Designing a minibinder against a DUF2383 protein

A lone tryptophan, the only one in its chain, sits on a largely helical face of the DUF2383 domain-containing protein from Gemmataceae. Around it, this target mixes nonpolar side chains with small glycines, threonines and some charged residues. The binder has 69 residues in three helices, with a long loop between the second and third.

Target sequence: MSTATHETMTCDTDALNSLLRGELSAVETYTQAMGKFDDPEVVAELQKIRDEHSRAVRELRDHVITFGGAPAESSEVWGTFTATVTATAKALGPATVLAALRQGEEHGIGAYEDALHNEDIHPDCHRMIRGDLLPACRRHVEGLNHLLGCSHHD

Starting binder: VSPSAAAAIRRGRPLTPRQRRIIERQIALLEREIERYERRERAGLRPPYIGFFDPYAARDFLRDLLRAD

Here is the predicted structure of the unmutated complex.
């Protein structure tokens, strides 16, 4: 029976890196979104959410390293989301950015829920996702819903 | 089941022909990037991982905008 330690246990680091690329893309997208609004309350909320995604980047990176993987350092093809959001804002106005962010967060909820059913992901990572990263995505949806309600006001 | 955020934002206002063309062009670009990505994943004998803030999510969002028109 092998000694069970963080360094010797296997974990699906490709799955963790896919989540990490999503979080990197989220940081990029919120950074761009903050530039589309003048209302300081909207900008402050977007910054708060971005900072939570930045923390998620660090946590996922640390888990990838712990399980012997090489952490993704860029969003790669995930970052196409940011380009799409920018182009859509030019065509349809900045409120559309908030809708796109909400959809990104809703996909994040699905991605973290799927990760909780991935038996090849280590239980320590499941605890981080269940206790931290998934609840964060749910709070982001609620925060974006609030901002979308404000964007409908005169 | 609540409506998609894209549909809620745009409800009551049809897309202009210019807005529609922009969205359709962005979908085409995304589909090419997705096809390229999926080809690489098939070459590695692995299915694509489900992600977020990614080209699939962007494509879903834009398709919702067109559908709500």
């Amino acid at each position: 029976m092998s000694t069970a330690t963080h360094e010797t246990m296997t974990c699906d680091t490709d799955a963790l890196n896919s989540l990490l690329r999503g979080e990197l893309s989220a940081v990029e997208t919120y950074t761009q979104a903050m530039g589309k609004f003048d209302d300081p309350e909207v900008v402050a909320e977007l910054q708060k959410i971005r900072d939570e995604h930045s923390r998620a980047v660090r946590e996922l990176r640390d888990h990838v390293i712990t399980f012997g993987g090489a952490p993704a350092e860029s969003s790669e093809v995930w970052g196409t989301f940011t380009a799409t959001v920018t182009a859509t804002a030019k065509a349809l106005g900045p409120a559309t950015v908030l809708a796109a962010l909400r959809q990104g967060e809703e996909h994040g909820i699905g991605a973290y829920e799927d990760a909780l059913h991935n038996e090849d992901i280590h239980p320590d990572c499941h605890r981080m996702i269940r206790g931290d990263l998934l609840p964060a995505c749910r709070r982001h949806v609620e925060g974006l819903n609030h901002l979308l309600g404000c964007s409908h006001h005169d | 089941v609540s409506p998609s955020a894209a549909a809620a934002i745009r409800r009551g206002r049809p897309l202009t022909p210019r807005q529609r063309r922009i969205i359709e062009r962005q979908i085409a670009l995304l589909e090419r990037e997705i096809e390229r990505y999926e080809r690489r994943e098939r070459a590695g004998l692995r299915p694509p991982y489900i992600g977020f803030f990614d080209p699939y999510a962007a494509r879903d969002f834009l398709r919702d905008l067109l559908r709500a028109d």

All structures here are predicted, and the effect of each change is judged from the modelled interface, not from measurement. Each design is made from the best one so far, called the reference, and compared with it.

The first design has serine in place of Ala5, leucine in place of Ala8, phenylalanine in place of Leu62 and alanine in place of Arg67. Computed binding goes up. In helix 1, Ser5 gains a hydrogen bond to target Arg102 and Leu8 reaches target Leu148 and His152, where the alanines made little contact. In helix 3, Phe62 keeps leucine's contact with target Thr84 and extends to Val85 and Thr88. Position 67 stays off the interface. The added contacts plausibly help, though no single change can take the credit. This becomes the reference.

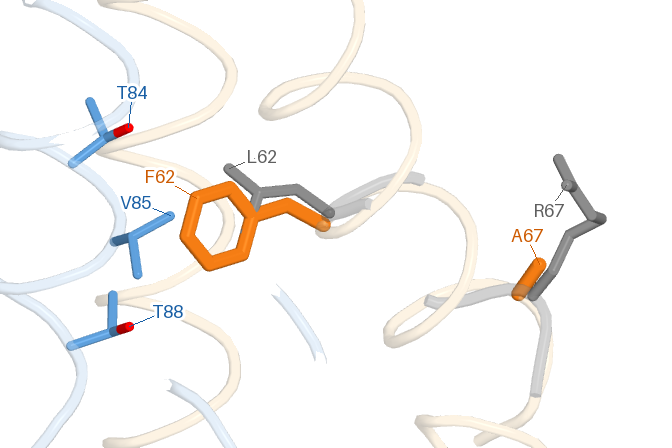
Phenylalanine at binder position 62 and alanine at 67, with old side chains gray, new ones orange, and target Thr84, Val85 and Thr88 blue. Throughout, dashed lines are the polar contacts of just the one model drawn; only those that persist from model to model count as bonds in the text.

With glutamate in place of Gln19, histidine in place of Phe52, glycine in place of Phe53 and leucine in place of Asp54, computed binding goes down sharply. In the reference's long loop, Phe53 nestles among target Ala26, Tyr30, Phe81, Leu101 and Gly104, while Asp54 rests on the tryptophan, Trp78. Glycine would leave the Phe53 pocket empty, a likely cost, but this binder cannot be placed reliably.

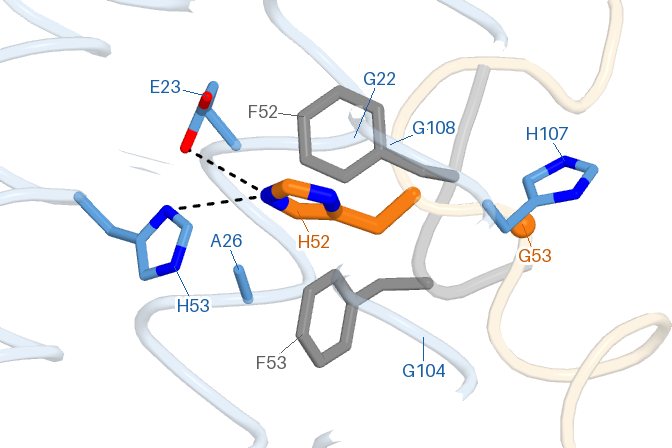
Histidine at binder position 52 and glycine at 53, with target Gly22, Glu23, Ala26 and Gly104.

Next come glutamate in place of Ser5, methionine in place of Ile23, alanine in place of Ile50 and tyrosine in place of Gly51. Computed binding goes far down. Glu5 forms a salt bridge with target Arg102, Met23 retains the contact with target Leu92, and Ala50 meets target Leu19. However, the backbone hydrogen bond at binder position 51 switches from target Ser18 to His107, and hydrogen bonds near the binder's amino terminus disappear. The loop may need glycine's small size or flexibility.

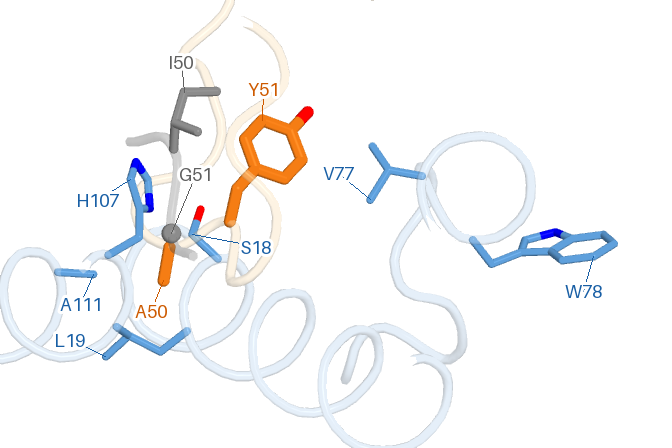
Tyrosine at binder position 51 and alanine at 50, with target Ser18, Leu19, Trp78 and His107.

Glutamate in place of Ser2, serine in place of Tyr37, methionine in place of Phe52 and serine in place of Phe53 send computed binding steeply down. The binder shifts, and Met52 moves into the pocket that Phe53 filled, leaving Ser53 against target Val77. Ser37 loses the tyrosine's packing on target Val77 and Trp78, and Glu2 loses a hydrogen bond to target Asn145. Refilling the pocket from next door apparently cannot offset these losses.

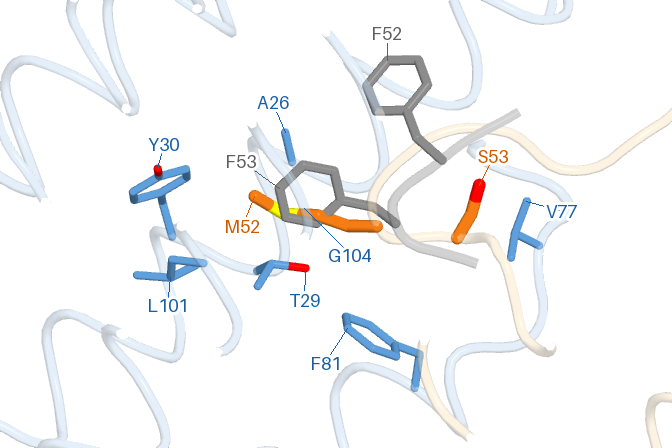
Methionine at binder position 52 and serine at 53, with the old binder overlaid on the new pose and target Ala26, Val77 and Phe81.

The fifth design puts proline in place of Val1, alanine in place of Ile9, glutamate in place of Gln19 and valine in place of Glu41, and computed binding goes up. Pro1 makes a backbone hydrogen bond to target Arg102 that valine lacked, and binder Pro3 settles against target Ala99, Arg102 and Gln103. Ala9 gives up contact with target Thr96, Glu19 loses a hydrogen bond to target Ala91, and position 41 remains clear of the target. A better seated amino terminus may outweigh the losses. All four changes pass into the new reference.

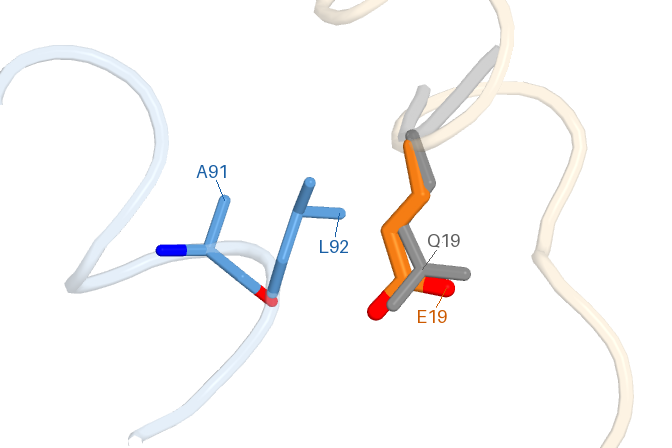
Glutamate at binder position 19, with target Ala91 and Leu92.

Asparagine in place of Glu33, valine in place of Phe53, alanine in place of Asp54 and asparagine in place of Phe61 bring computed binding down heavily. No dependable arrangement emerges. In the reference, Phe61 of helix 3 covers target Thr96, Ala99, Ala100 and Gln103, so removing its ring along with that of Phe53 probably strips away much nonpolar packing.

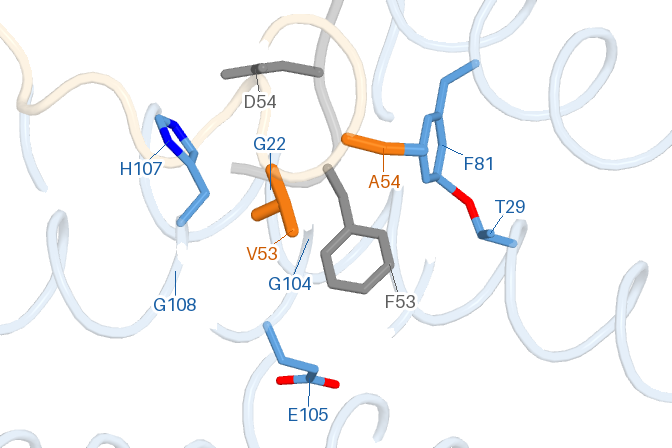
Valine at binder position 53 and alanine at 54, with target Thr29, Phe81 and Gly104.

With arginine in place of Gly51 and histidine in place of Phe52, computed binding goes a long way down. Arg51 only grazes the target, as glycine did. His52 stays on target Gly22, Glu23 and Gly108 but lacks phenylalanine's reach to Leu19, His107 and Tyr112, and binder helix 2 loses packing on target Thr80 and Thr84. This design alone cannot separate the two changes.

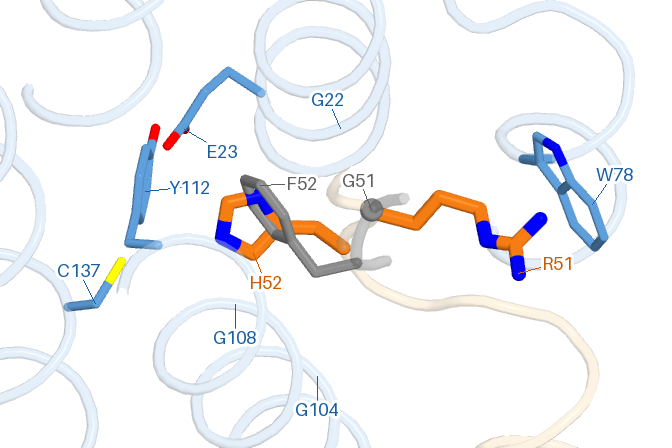
Arginine at binder position 51 and histidine at 52, with target Gly22, Glu23 and Gly108.

Another design carries asparagine in place of Arg11, histidine in place of Tyr37, leucine in place of Phe52 and asparagine in place of Phe53. Computed binding goes down greatly. Binder positions 11 and 37 let go of the target, and Leu52 keeps only part of the old ring's footprint. Asn53 touches just target Ala26 and Phe81, and its short polar amide seems poorly suited to a largely nonpolar pocket.

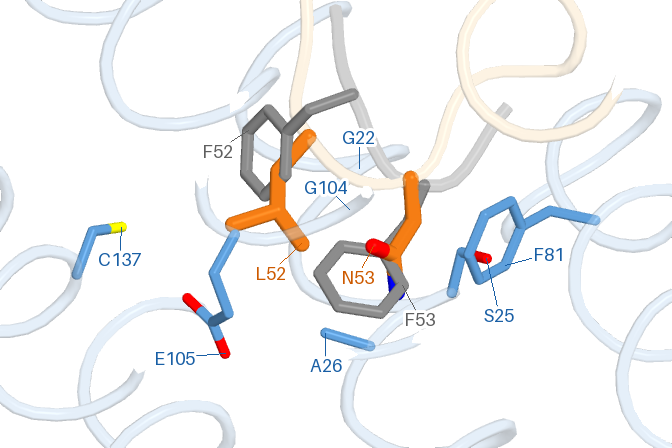
Leucine at binder position 52 and asparagine at 53, with target Gly22, Ala26 and Phe81.

Leucine in place of Pro3 and tyrosine in place of Ala58 take computed binding sharply down. Leu3 loses proline's contact with target Ala99. Ala58 sits against target Phe81, whereas Tyr58 reaches target Val85, Ala100 and Gln103 in a displaced binder. The large ring probably cannot fit where the methyl group did, so its new contacts come at the expense of existing ones.

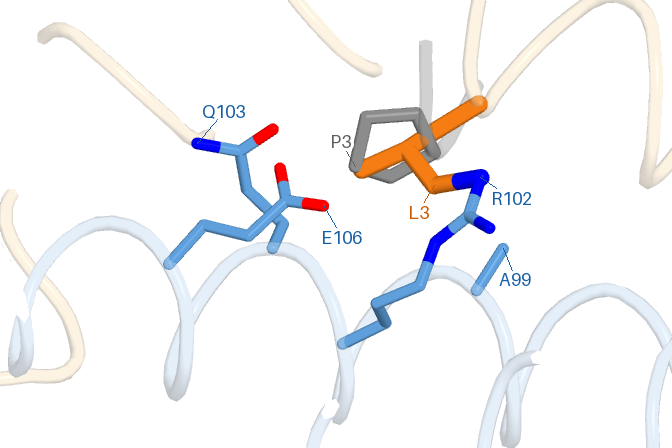
Leucine at binder position 3, with target Ala99, Arg102, Gln103 and Glu106.

With histidine in place of Phe52 and valine in place of Ala57, computed binding holds about steady. Here His52 keeps all of phenylalanine's partners, and Val57 lies on target Phe81 and His107 as alanine did. Histidine can evidently serve at 52, which points to Arg51 as the likelier problem in the seventh design. The reference is unchanged.

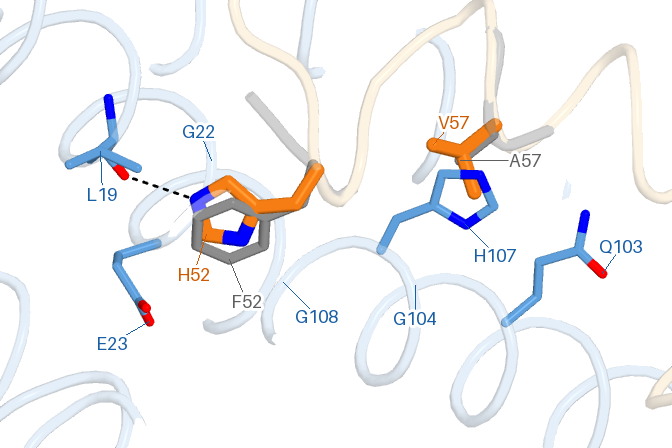
Histidine at binder position 52 and valine at 57, with target Gly22, Glu23, Gln103 and His107.

Glutamine in place of Glu19, together with serine in place of Phe53, drives computed binding far down. Gln19 recovers its hydrogen bond to the backbone of target Ala91, but Ser53 merely brushes target Ser25 and Trp78, and the binder moves. Since earlier references carried glutamine, the lost ring is the more probable cause.

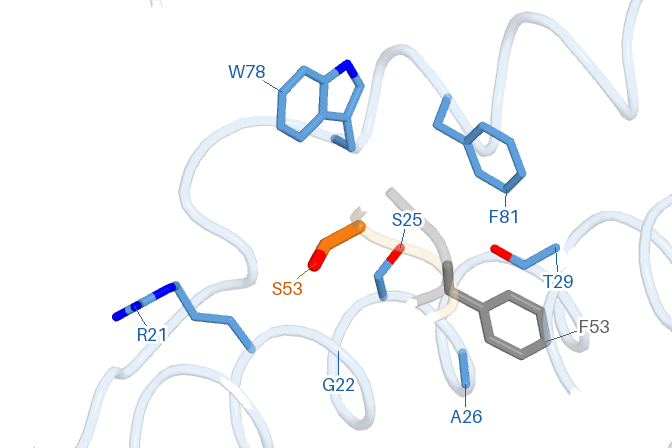
Serine at binder position 53, with target Ser25, Ala26, Trp78 and Phe81.

The twelfth design has valine in place of Glu19 and methionine in place of Phe61, and computed binding goes down by a wide margin. The old residues lie against target Leu92 and the patch around target Ala100, respectively. A flexible methionine may be a poor substitute for a flat ring, but the new complex is too uncertain for contacts to explain the result.

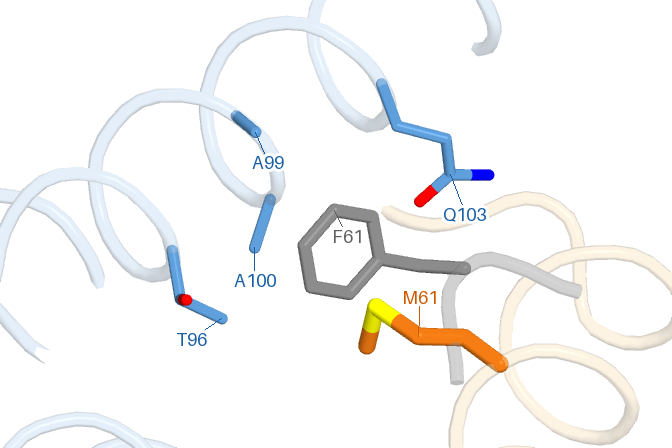
Methionine at binder position 61, with target Thr96, Ala99, Ala100 and Gln103.

Now consider leucine in place of Ala7, arginine in place of Glu19, aspartate in place of Pro55 and glycine in place of Ala57. Computed binding goes down steeply. The binder repositions, with Leu7 trading target Thr96 for Leu148 and Asp55 trading target Val77 for Thr80. Arg19 stays on target Leu92, while Gly57 loses the packing on target Phe81. Removing proline and adding glycine may loosen the start of helix 3.

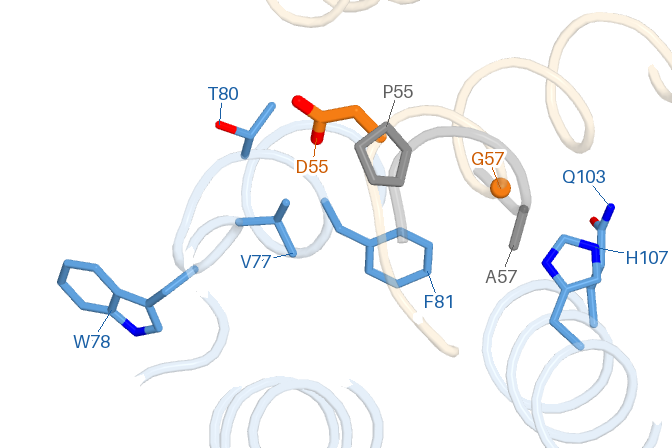
Aspartate at binder position 55 and glycine at 57, with target Val77, Thr80, Phe81 and His107.

Given tyrosine in place of Gly51 and tryptophan in place of Phe53, computed binding goes heavily down. Tyr51 leans on target Trp78. Trp53 still meets target Thr29 and Phe81, but loses Tyr30, Leu101 and the backbone hydrogen bond to Ser25. The indole may be too large for the pocket, although replacing Gly51 could also be responsible.

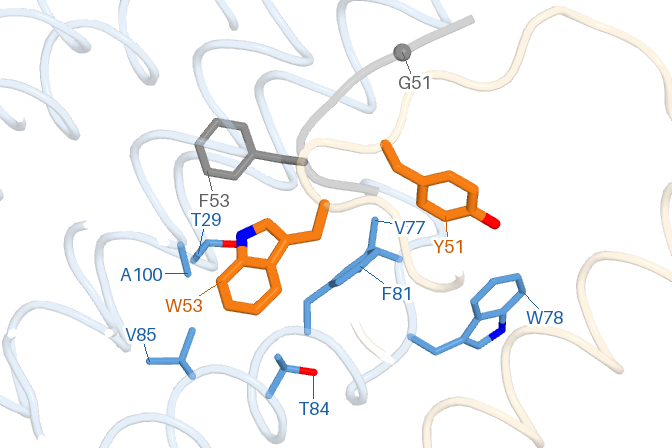
Tyrosine at binder position 51 and tryptophan at 53, with target Thr29, Trp78, Phe81 and Val85.

Histidine in place of Pro3 and methionine in place of Phe53 push computed binding a long way down. His3 leaves the target surface around Arg102. Met53 preserves the backbone hydrogen bond to target Ser25 but misses Thr29, Tyr30 and Leu101. Hydrophobicity alone may not fill this pocket, though the loss of Pro3 clouds that reading.

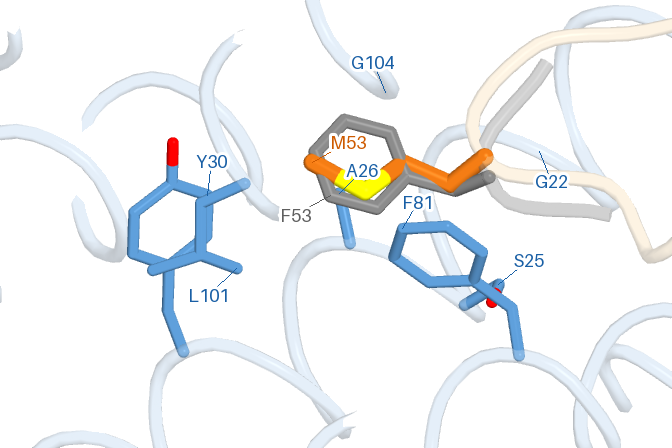
Methionine at binder position 53, with target Ser25, Tyr30, Phe81 and Leu101.

The next design combines tyrosine in place of Gly51, phenylalanine in place of Ala58, asparagine in place of Asp60 and glutamine in place of Phe62. Computed binding goes down greatly, and the binder's position is unresolved. Crowding where Ala58 meets target Phe81, added bulk in the loop, and loss of the ring on target Thr84 and Thr88 are all possible causes.

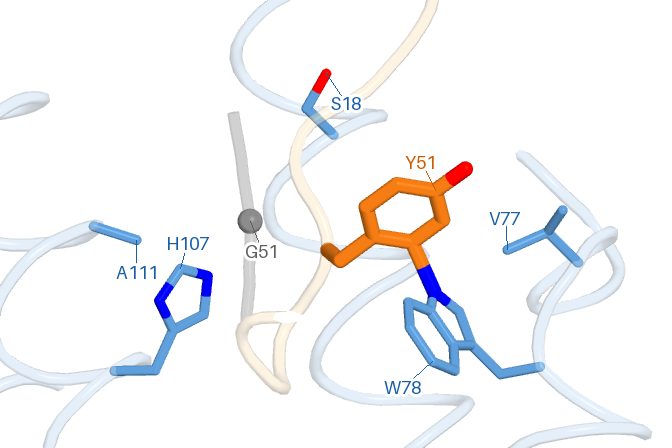
Tyrosine at binder position 51, with target Ser18, Trp78, His107 and Ala111.

With tyrosine in place of Leu29 and histidine in place of Phe52, computed binding goes up. Leu29 makes no lasting contact, whereas Tyr29 reaches from helix 2 onto target Thr80 and Thr84. His52 remains over target Gly22 and Gly108 and adds a hydrogen bond to Glu23, something a phenyl ring cannot offer. Because histidine brought no gain alongside Val57, tyrosine may be the main contributor, but neither is tested alone. Both join the reference.

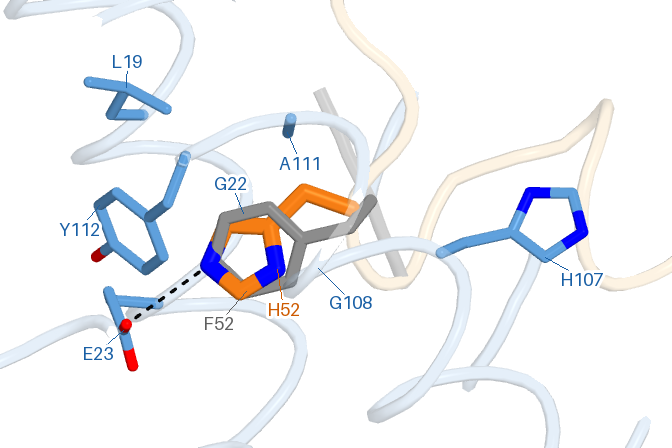
Histidine at binder position 52, with target Gly22, Glu23, Gly108 and Ala111.

Proline in place of Arg10, tyrosine in place of Leu30, proline in place of Phe61 and tyrosine in place of Phe62 send computed binding sharply down. There is no trustworthy complex to inspect. The changes remove the arginine that bonds to the backbone of target Leu147 and Leu148 and the ring that covers target Ala100. Proline, lacking a backbone amide hydrogen, may also disrupt binder helices 1 and 3.

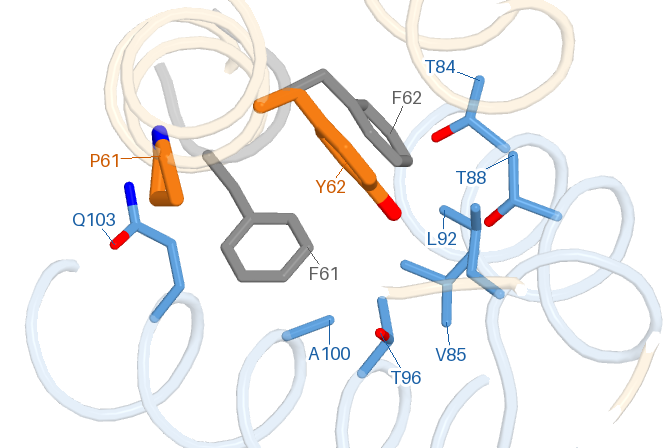
Proline at binder position 61 and tyrosine at 62, overlaid on the earlier pose, with target Thr84, Thr88, Thr96 and Ala100.

The best design overall is the seventeenth, with computed binding far above the start and a confidently predicted interface. It carries forward Pro1, Ser5, Leu8, Ala9, Glu19, Tyr29, Val41, His52, Phe62 and Ala67.

Final binder: PSPSSAALARRGRPLTPRERRIIERQIAYLEREIERYERRVRAGLRPPYIGHFDPYAARDFFRDLLAAD

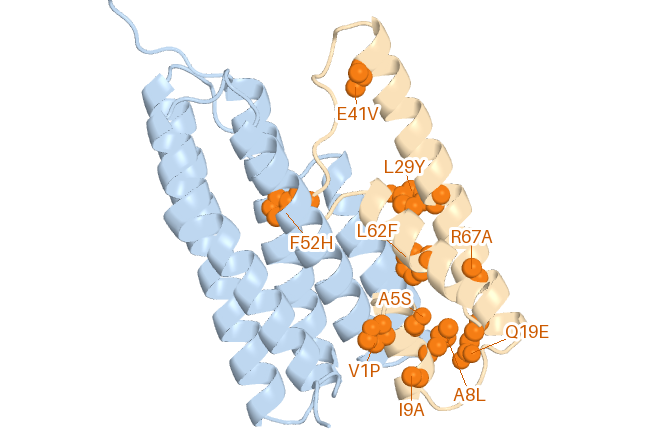
The whole final complex, with the target pale blue, the binder pale orange and side chains that differ from the start as orange spheres.

The predictions favor a binder whose loop sets Phe53 into the pocket lined by target Ala26, Tyr30, Phe81 and Leu101. Every design that replaces it fares far worse, though always with other changes present. Beside it they favor a flat ring at 52, phenylalanine or histidine, over target Gly22 and Gly108, and glycine at 51. Binder helix 3 does best with a compact side chain at 57, alanine at 58 and phenylalanines at 61 and 62. At the edges, the favored designs have Pro3 against target Arg102, Tyr29 on target Thr80 and Thr84, and Tyr37 by target Val77.

The same predictions argue against bulk at binder positions 51 and 58, against smaller, polar or oversized side chains at 53, and against giving up the ring at 61. What they reward is added packing and hydrogen bonding around an aromatic core that stays in place.